# Mutations in a nanobody designed against a GTP cyclohydrolase 1 type 2 homolog

## Sequences and site

Target, a GTP cyclohydrolase 1 type 2 homolog (possibly a single domain): MAQLSDIIAWCNQTLKAHEFRDYAPNGLQIEGTAEVRKILCAVTASQDAIDAAISAKADLLLVHHGYFWKGEPYPITGMRGNRIKSLIKHDISLVGYHLPLDSHPTLGNNAAIAEILELENIEALDPSERNPIGNIGYLNKPISPQDFKAFLSERLGFDAIHLDAQKTNIQKVGFCTGAAQDFITKAAEQNCDAYISGEVSERTFYEAKELDVHYYACGHHATERYGVQRLAKAISEQFNIEYSYFELNNPI

Starting nanobody (VHH): DVQLQESGGGSVQAGGSLTLSCTASGLLIRFRTMGWYRQAPGKERELIATITWSGKTKYKDSVQGRFIITRDNTGDNTKSTVTLQMNRLKPEDTAVYYCNTLNKATLIDTWGQGTRVTVSS

Predicted complex (target, then binder):
């Protein structure tokens, strides 16, 4: 059992949350019970994730995608209201880490991708960023674009979408999880052979071809499910509390 | 589904050699990191060698220089053969040897049924 305030302070310090200008609040978003015995983590604070937290008797729902995004209306109504009422009724805290959990060099979503893909010599995708949310890494040996699609699909559990380019070998790989398909231009500037993100836009098809960077959409959910698990595990070890992960098959 | 089957176990005198084989099958098996574990009587199962999709190998210190892991990634992408050449065998190498692959995303292991190796003094 641990104090909510201690967990939040530890996470904010560990992820350096104060160093990020983000699109939603990092840290505590909805306050529940002060004593935490169990954490449920999920990618997104959906009603299904809240229901899973209730069923698991979790005191804290830890997510990558929480609430209160810039541009959202202030009144708490409808779907958002139903989610928040469920959390408050069951005294469950909502804690979210967005960009800090993408960026972290060992707990983060991009760090997990680099590890899962066995990429070496990790560098920033955009070297001007103080806390990079995207990276570059190298395969141990070059492989064909077709084999790389198969490799990605096997390692990430998502049938990757491949937008073809002209290079016949892939070794230098740019990556940024989630909806970062537009960073293909940064990958091109860095002379990457391929670029990986979660989602894809209609324009990405032309950009891959014209920039000569193979593009792979590996799923927004599939590329961002590891950071919350790594963070939950780290909290569990630090505070000696239980955690579990809620998976929902999101095809995006 | 991934399926693993070991073969090649048996009895040998100390200082001898044995070759273990693992026939692995599954869609995209060629891209899985493969490994050999062993479990001596009364001991926990221990990792002794791995080989990645690209052929990079790692060994436990106690077998380094004596055991060689290789894989055949030519031909059919749904089947792979992983070999453990065991040289200069010692009585402490006596164990059941298991072929293994770990899904790096889910951290779930797949195991073969094992093959017994006995090294006599």
């Amino acid at each position: 059992m641990a104090q909510l305030s201690d967990i939040i302070a530890w996470c904010n310090q560990t992820l350096k949350a104060h160093e990020f200008r983000d699109y939603a609040p990092n840290g505590l978003q909805i306050e529940g019970t002060a004593e935490v015995r169990k954490i449920l983590c999920a990618v997104t604070a959906s009603q299904d994730a809240i229901d899973a937290a209730i069923s698991a008797k979790a005191d804290l729902l830890l997510v990558h995608h929480g609430y209160f995004w810039k541009g959202e209306p202030y009144p708490i109504t409808g779907m958002r209201g139903n989610r928040i009422k469920s959390l408050i009724k069951h005294d469950i805290s909502l804690v979210g880490y967005h960009l800090p959990l993408d960026s972290h060099p060992t707990l983060g979503n991009n760090a997990a991708i680099a590890e899962i893909l066995e990429l070496e010599n990790i560098e920033a995708l955009d070297p001007s960023e103080r806390n990079p949310i995207g990276n570059i890494g190298y395969l141990n040996k070059p492989i064909s674009p077709q084999d790389f699609k198969a490799f990605l699909s096997e390692r990430l559990g998502f049938d990757a979408i491949h937008l073809d380019a002209q290079k016949t070998n892939i070794q230098k790989v740019g990556f940024c999880t989630g909806a970062a398909q537009d960073f293909i231009t940064k990958a091109a500037e860095q002379n990457c052979d391929a670029y990986i993100s979660g989602e894809v836009s209609e324009r990405t098809f032309y950009e891959a071809k014209e920039l000569d960077v193979h593009y792979y959409a590996c799923g927004h959910h599939a590329t961002e499910r590891y950071g919350v698990q790594r963070l939950a595990k780290a909290i569990s070890e630090q505070f000696n509390i239980e955690y579990s992960y809620f998976e929902l098959n999101n095809p995006i | 589904d991934v399926q693993l089957q070991e073969s090649g176990g048996g009895s040998v005198q100390a200082g001898g050699s044995l070759t273990l084989s693992c026939t692995a099958s599954g869609l995209l098996i060629r891209f899985r990191t493969m490994g050999w574990y062993r479990q001596a009587p009364g001991k926990e199962r221990e990792l002794i060698a791995t080989i990645t999709w690209s052929g990079k190998t790692k060994y436990k210190d106690s077998v380094q220089g004596r055991f060689i892991i290789t894989r055949d990634n030519t031909g059919d992408n749904t089947k792979s053969t992983v070999t453990l050449q065991m040289n200069r065998l010692k009585p402490e190498d006596t164990a059941v040897y298991y072929c293994n692959t770990l899904n790096k995303a889910t951290l779930i292991d797949t195991w073969g049924q094992g093959t017994r190796v006995t090294v006599s003094s």

The site comprises target helix residues I116, D147, A150, F151, S153, E154, R155, L156, R225, Y226 and Q229, and loop residues E118, E120, L139, N140, K141, I143 and G157. The binder's CDR1 lies along the stretch from D147 to R155, CDR2 faces the loops, and CDR3 reaches E118 and Y226. Numbering is sequential along each chain rather than by an antibody scheme.

All structures and binding outcomes here are computed predictions, not measurements. Each trial is compared with the parent sequence, the best design up to that point.

## Trial 1: F31Y and S54N

Binder F31 (CDR1) packs against target D147, A150 and F151 and forms a backbone hydrogen bond with R155. Binder S54 (CDR2) hydrogen-bonds to N140 and rests against N140 and K141. Changing them to tyrosine and asparagine greatly hurts predicted binding.

Y31 hydrogen-bonds to D147 but loses the bond to R155, which binder T33 now engages. N54 keeps only the bond to N140, and binder W53 loses contact with K141. The added hydroxyl may suit the partly nonpolar patch at A150 and F151 poorly, although neither mutation is isolated.

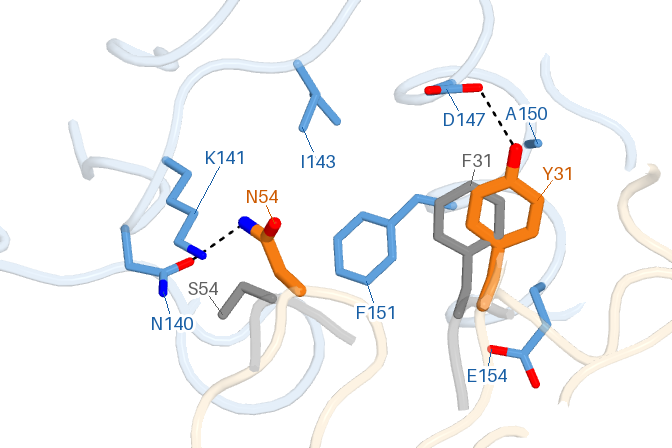
F31Y and S54N near target N140, K141, D147, A150 and F151, with old side chains in gray, new ones in orange and target residues in blue. In every panel, a dashed line is a polar contact in that particular model; the text counts only contacts that most of the models share.

## Trial 2: R32L and A105P

Binder R32 (CDR1) packs against target E154 and forms a salt bridge with it, while binder A105 (CDR3) touches Y226. With leucine and proline in their places, predicted binding worsens sharply.

The variant has no reliable pose. Leucine cannot form the salt bridge and proline restricts the backbone, so either could be responsible.

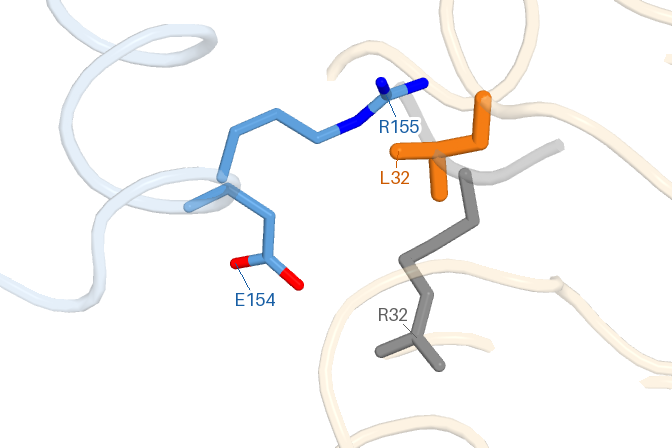
R32L with target E154 and R155.

## Trial 3: A105P

Here proline replaces A105, the binder residue against target Y226, while R32 is retained. The model estimates that binding is greatly diminished.

Again no pose is dependable. Proline, which has no amide hydrogen and few allowed conformations, probably distorts CDR3. Because it is so damaging alone, trial 2 says little about R32L.

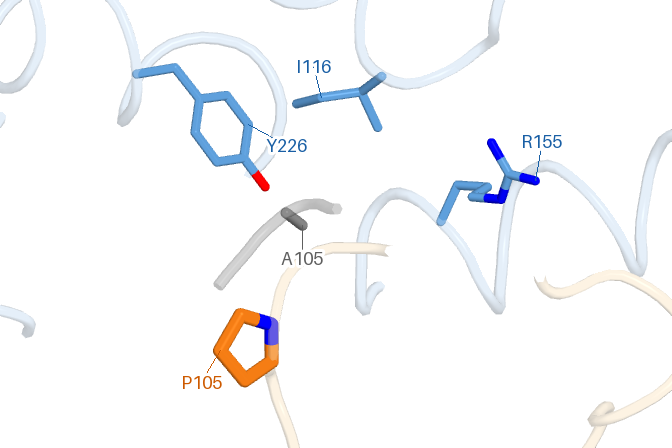
A105P laid onto the earlier design's pose, with target I116, R155 and Y226.

## Trial 4: S54D and K104Y

Binder S54 contacts target N140 and K141. Binder K104 (CDR3) forms a salt bridge with E118 but also lies near the positively charged R155. Aspartate at 54 and tyrosine at 104 produce tighter predicted binding than the parent sequence, and both are carried forward.

D54 makes a backbone hydrogen bond with K141. Y104 gives up the salt bridge, packs against I116 and R155, and makes a backbone hydrogen bond with Y226. Binder T33 gains a bond to R155, while W53 leaves K141. A neutral ring plausibly suits the flank of R155 better than a second positive charge, but the credit cannot be divided from this trial.

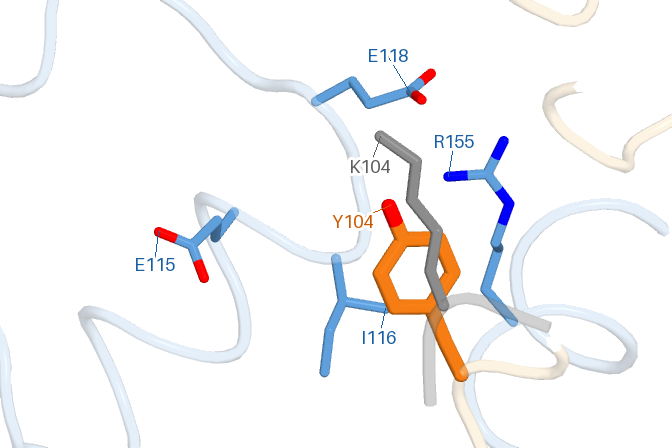
K104Y with target E115, I116, E118 and R155.

## Trial 5: L28F and F31Y

In CDR1 of the new parent sequence, L28 touches target E154, and F31 sits on D147, A150 and F151. With phenylalanine at 28 and tyrosine at 31, the binder is expected to engage the target less readily.

F28 extends to A150, and Y31 hydrogen-bonds to D147, this time keeping the backbone bond to R155. However, binder R30 loses its salt bridge with D147, and D54 approaches the like-charged E118. The tyrosine may compete with R30 for D147. Both variants containing F31Y fare worse, though each has a second mutation.

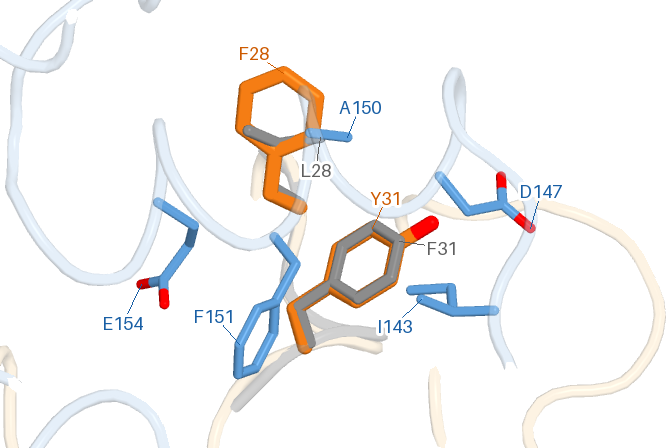
L28F and F31Y with target D147, A150, F151 and E154.

## Trial 6: D54N

Binder D54, which makes a backbone hydrogen bond with target K141, becomes its neutral counterpart, asparagine. This leaves predicted binding about the same, and the parent sequence keeps D54.

N54 only grazes E118, N140 and K141, while binder A105 gains a backbone bond to R225. A negative charge at 54 therefore seems dispensable, which points indirectly to K104Y in trial 4 and F31Y in trial 1 as the more influential mutations.

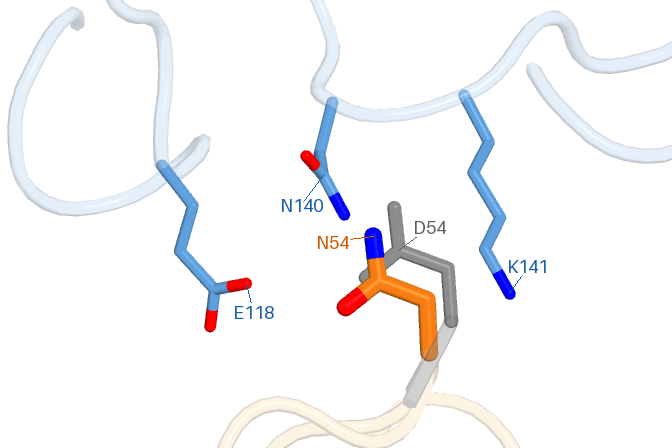
D54N with target E118, N140 and K141.

## Trial 7: Y104I

Binder Y104 packs against target I116 and R155 and has a backbone hydrogen bond with Y226. With isoleucine here, modeled binding worsens greatly.

I104 still touches I116 and R155, but the bond to Y226 disappears. Hydrophobicity alone is evidently insufficient: the flat ring may both cover the arginine better and help position the CDR3 backbone.

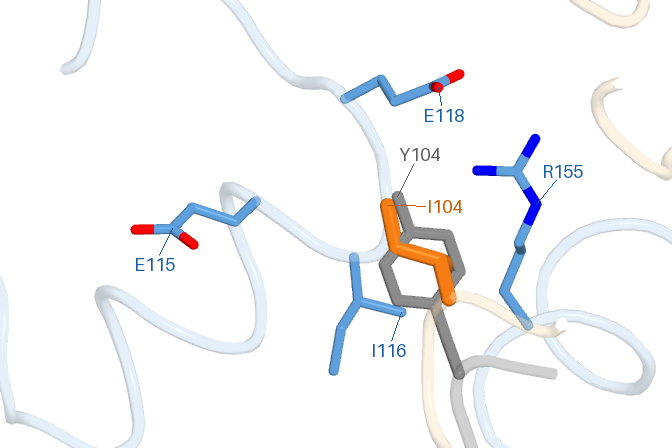
Y104I with target E115, I116, E118 and R155.

## Trial 8: L28W and Y104E

Tryptophan replaces binder L28, which touches target E154, and glutamate replaces Y104, which contacts I116, R155 and Y226. The model estimates that the pair diminishes binding.

W28 reaches A150 as well as E154. E104 packs against I116 and R155, but forms no salt bridge with the arginine and loses the bond to Y226. Binder D54 also nears E118. Losing the ring at 104 is a likely cause, with the effect of W28 unresolved.

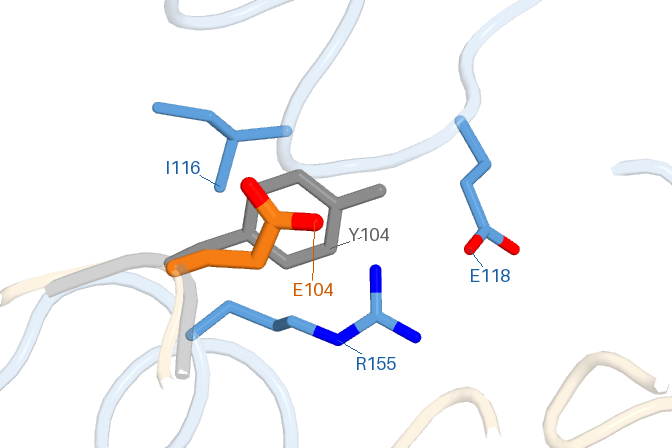
Y104E with target I116, E118 and R155.

## Trial 9: R32H and Y104I

Binder R32 pairs with target E154, and Y104 lies on I116 and R155. Histidine at 32 with isoleucine at 104 produces much looser predicted binding than the parent sequence.

No trustworthy pose emerges. Y104I is already very costly but retains a pose by itself, so the short, mostly neutral histidine may add to the damage by removing the salt bridge.

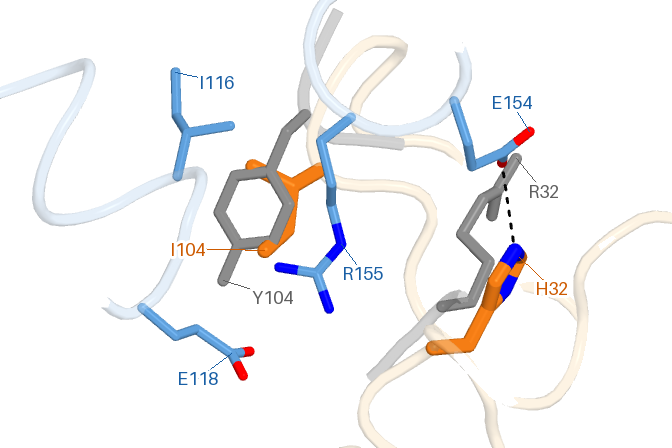
R32H and Y104I with target I116, E118, E154 and R155.

## Trial 10: R32I and Y104S

The same binder residues, R32 at target E154 and Y104 at I116 and R155, become isoleucine and serine. The binder is now predicted to engage the target far less readily.

The placement is too uncertain to assign contacts. Removing a charge pair in CDR1 and a broad packing surface in CDR3 probably weakens two anchors at once.

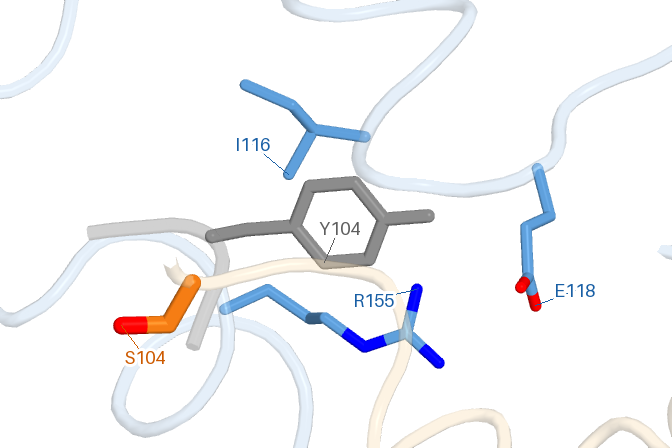
Y104S laid onto the earlier design's pose, with target I116, E118 and R155.

## Trial 11: R30L and L107Y

Binder R30 (CDR1) forms a salt bridge with target D147, whereas binder L107 (CDR3) only brushes Q229. Substituting leucine and tyrosine, respectively, hurts predicted binding.

L30 makes no persistent contact. Y107 packs against Y226 and D54 against K141, but Y104 loses its backbone bond to Y226. The added packing apparently fails to offset the two lost polar interactions.

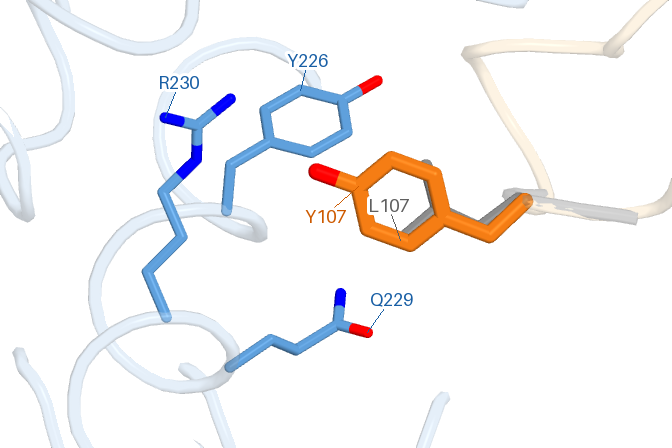
L107Y with target Y226, Q229 and R230.

## Trial 12: W53Y

Binder W53 (CDR2) packs against target I143 and F151. With tyrosine in its place, predicted binding improves, and the mutation joins the parent sequence.

Y53 touches the same two residues, and binder A105 gains a backbone hydrogen bond to R225. The smaller ring may fit this hydrophobic patch more easily. The contacts alone do not explain the gain, since the same R225 bond accompanies no improvement in trial 6.

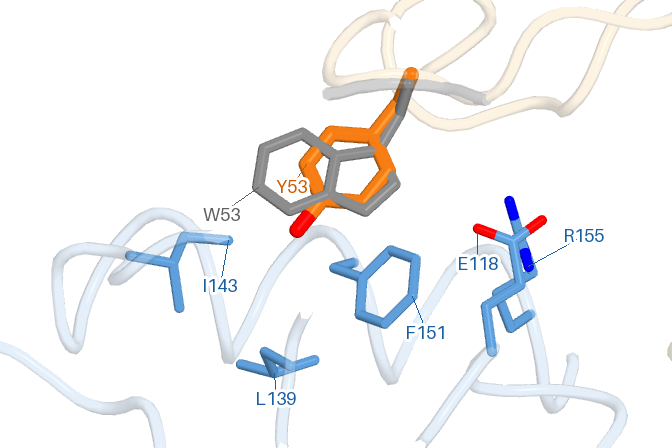
W53Y with target E118, L139, I143, F151 and R155.

## Trial 13: T52S and L102Y

Binder T52 (CDR2) rests against target E118, and binder L102 (CDR3) has no lasting target contact. The model estimates that serine at 52 and tyrosine at 102 together boost binding, so both are kept.

S52 hydrogen-bonds to E118, while Y102 still makes no consistent contact. Y53 leaves I143, and the bond from A105 to R225 is lost. Removing threonine's methyl group may let the hydroxyl face the carboxylate, though Y102 could contribute indirectly through loop shape.

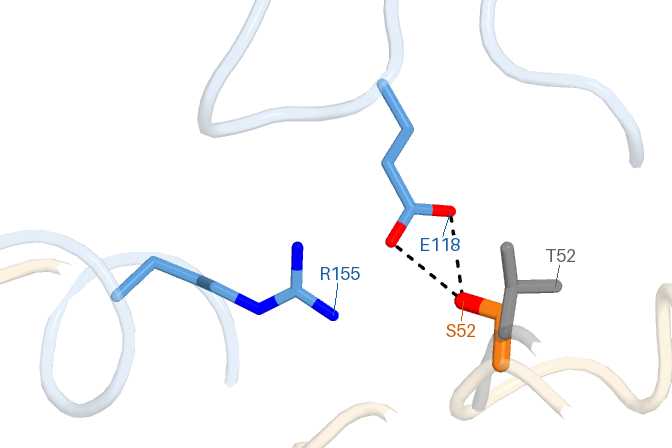
T52S with target E118 and R155.

## Trial 14: F31H and R32H

Binder F31 packs against target D147, A150, F151 and E154 and makes a backbone bond with R155, while R32 pairs with E154. Histidine at both positions produces much looser predicted binding than the parent sequence.

The complex has no reliable pose. A more polar ring at 31 and the loss of arginine at 32 probably undermine the hold of CDR1 on the helix, though their shares are unknown.

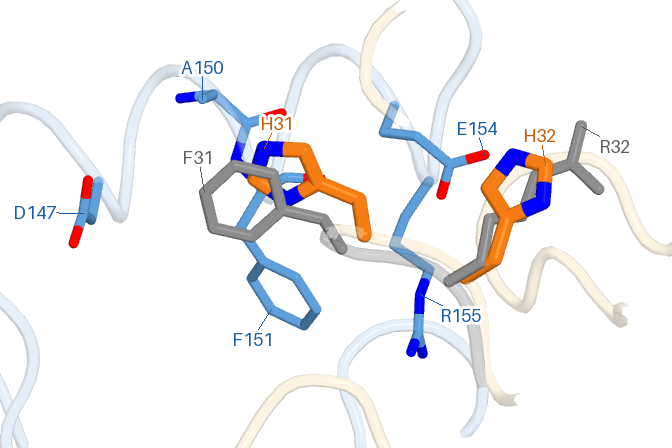
F31H and R32H laid onto the earlier design's pose, with target D147, A150, F151, E154 and R155.

## Best design

The best design, from trial 13, carries T52S, W53Y, S54D, L102Y and K104Y. Its modeled interface is confident, and its predicted binding is far better than that of the starting nanobody.

Final sequence: DVQLQESGGGSVQAGGSLTLSCTASGLLIRFRTMGWYRQAPGKERELIATISYDGKTKYKDSVQGRFIITRDNTGDNTKSTVTLQMNRLKPEDTAVYYCNTYNYATLIDTWGQGTRVTVSS

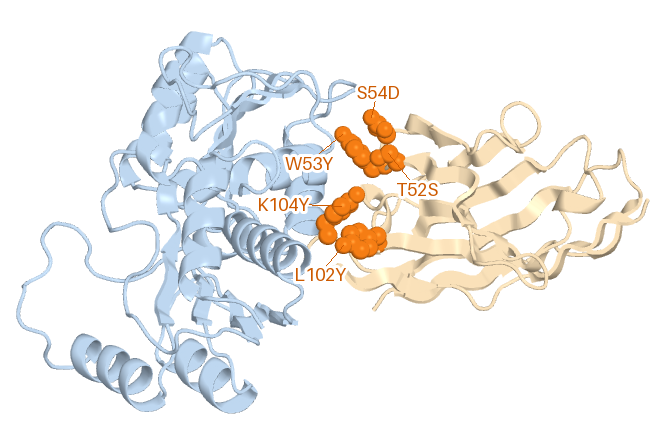
The whole final complex, with the target in pale blue, the binder in pale orange and side chains that differ from the start as orange spheres.

## What the predictions favor

In CDR1, the predictions favor F31 on target A150 and F151, flanked by R30 and R32, which pair with D147 and E154. L28 rests on E154, and T33 hydrogen-bonds to E118 and R155. Every variant altering 28, 30, 31 or 32 fares worse, although always with a second mutation present.

In CDR2, they favor tyrosine over tryptophan at 53, against target F151, and a small hydroxyl at 52 for E118, the latter tested only with Y102. Position 54 accepts aspartate or asparagine, and K56 pairs with E120.

In CDR3, they favor tyrosine at 104, with its ring on target I116 and R155 and its backbone bonded to Y226. The clearest things to avoid are isoleucine at 104 and proline at 105, followed by changes that sacrifice the CDR1 salt bridges.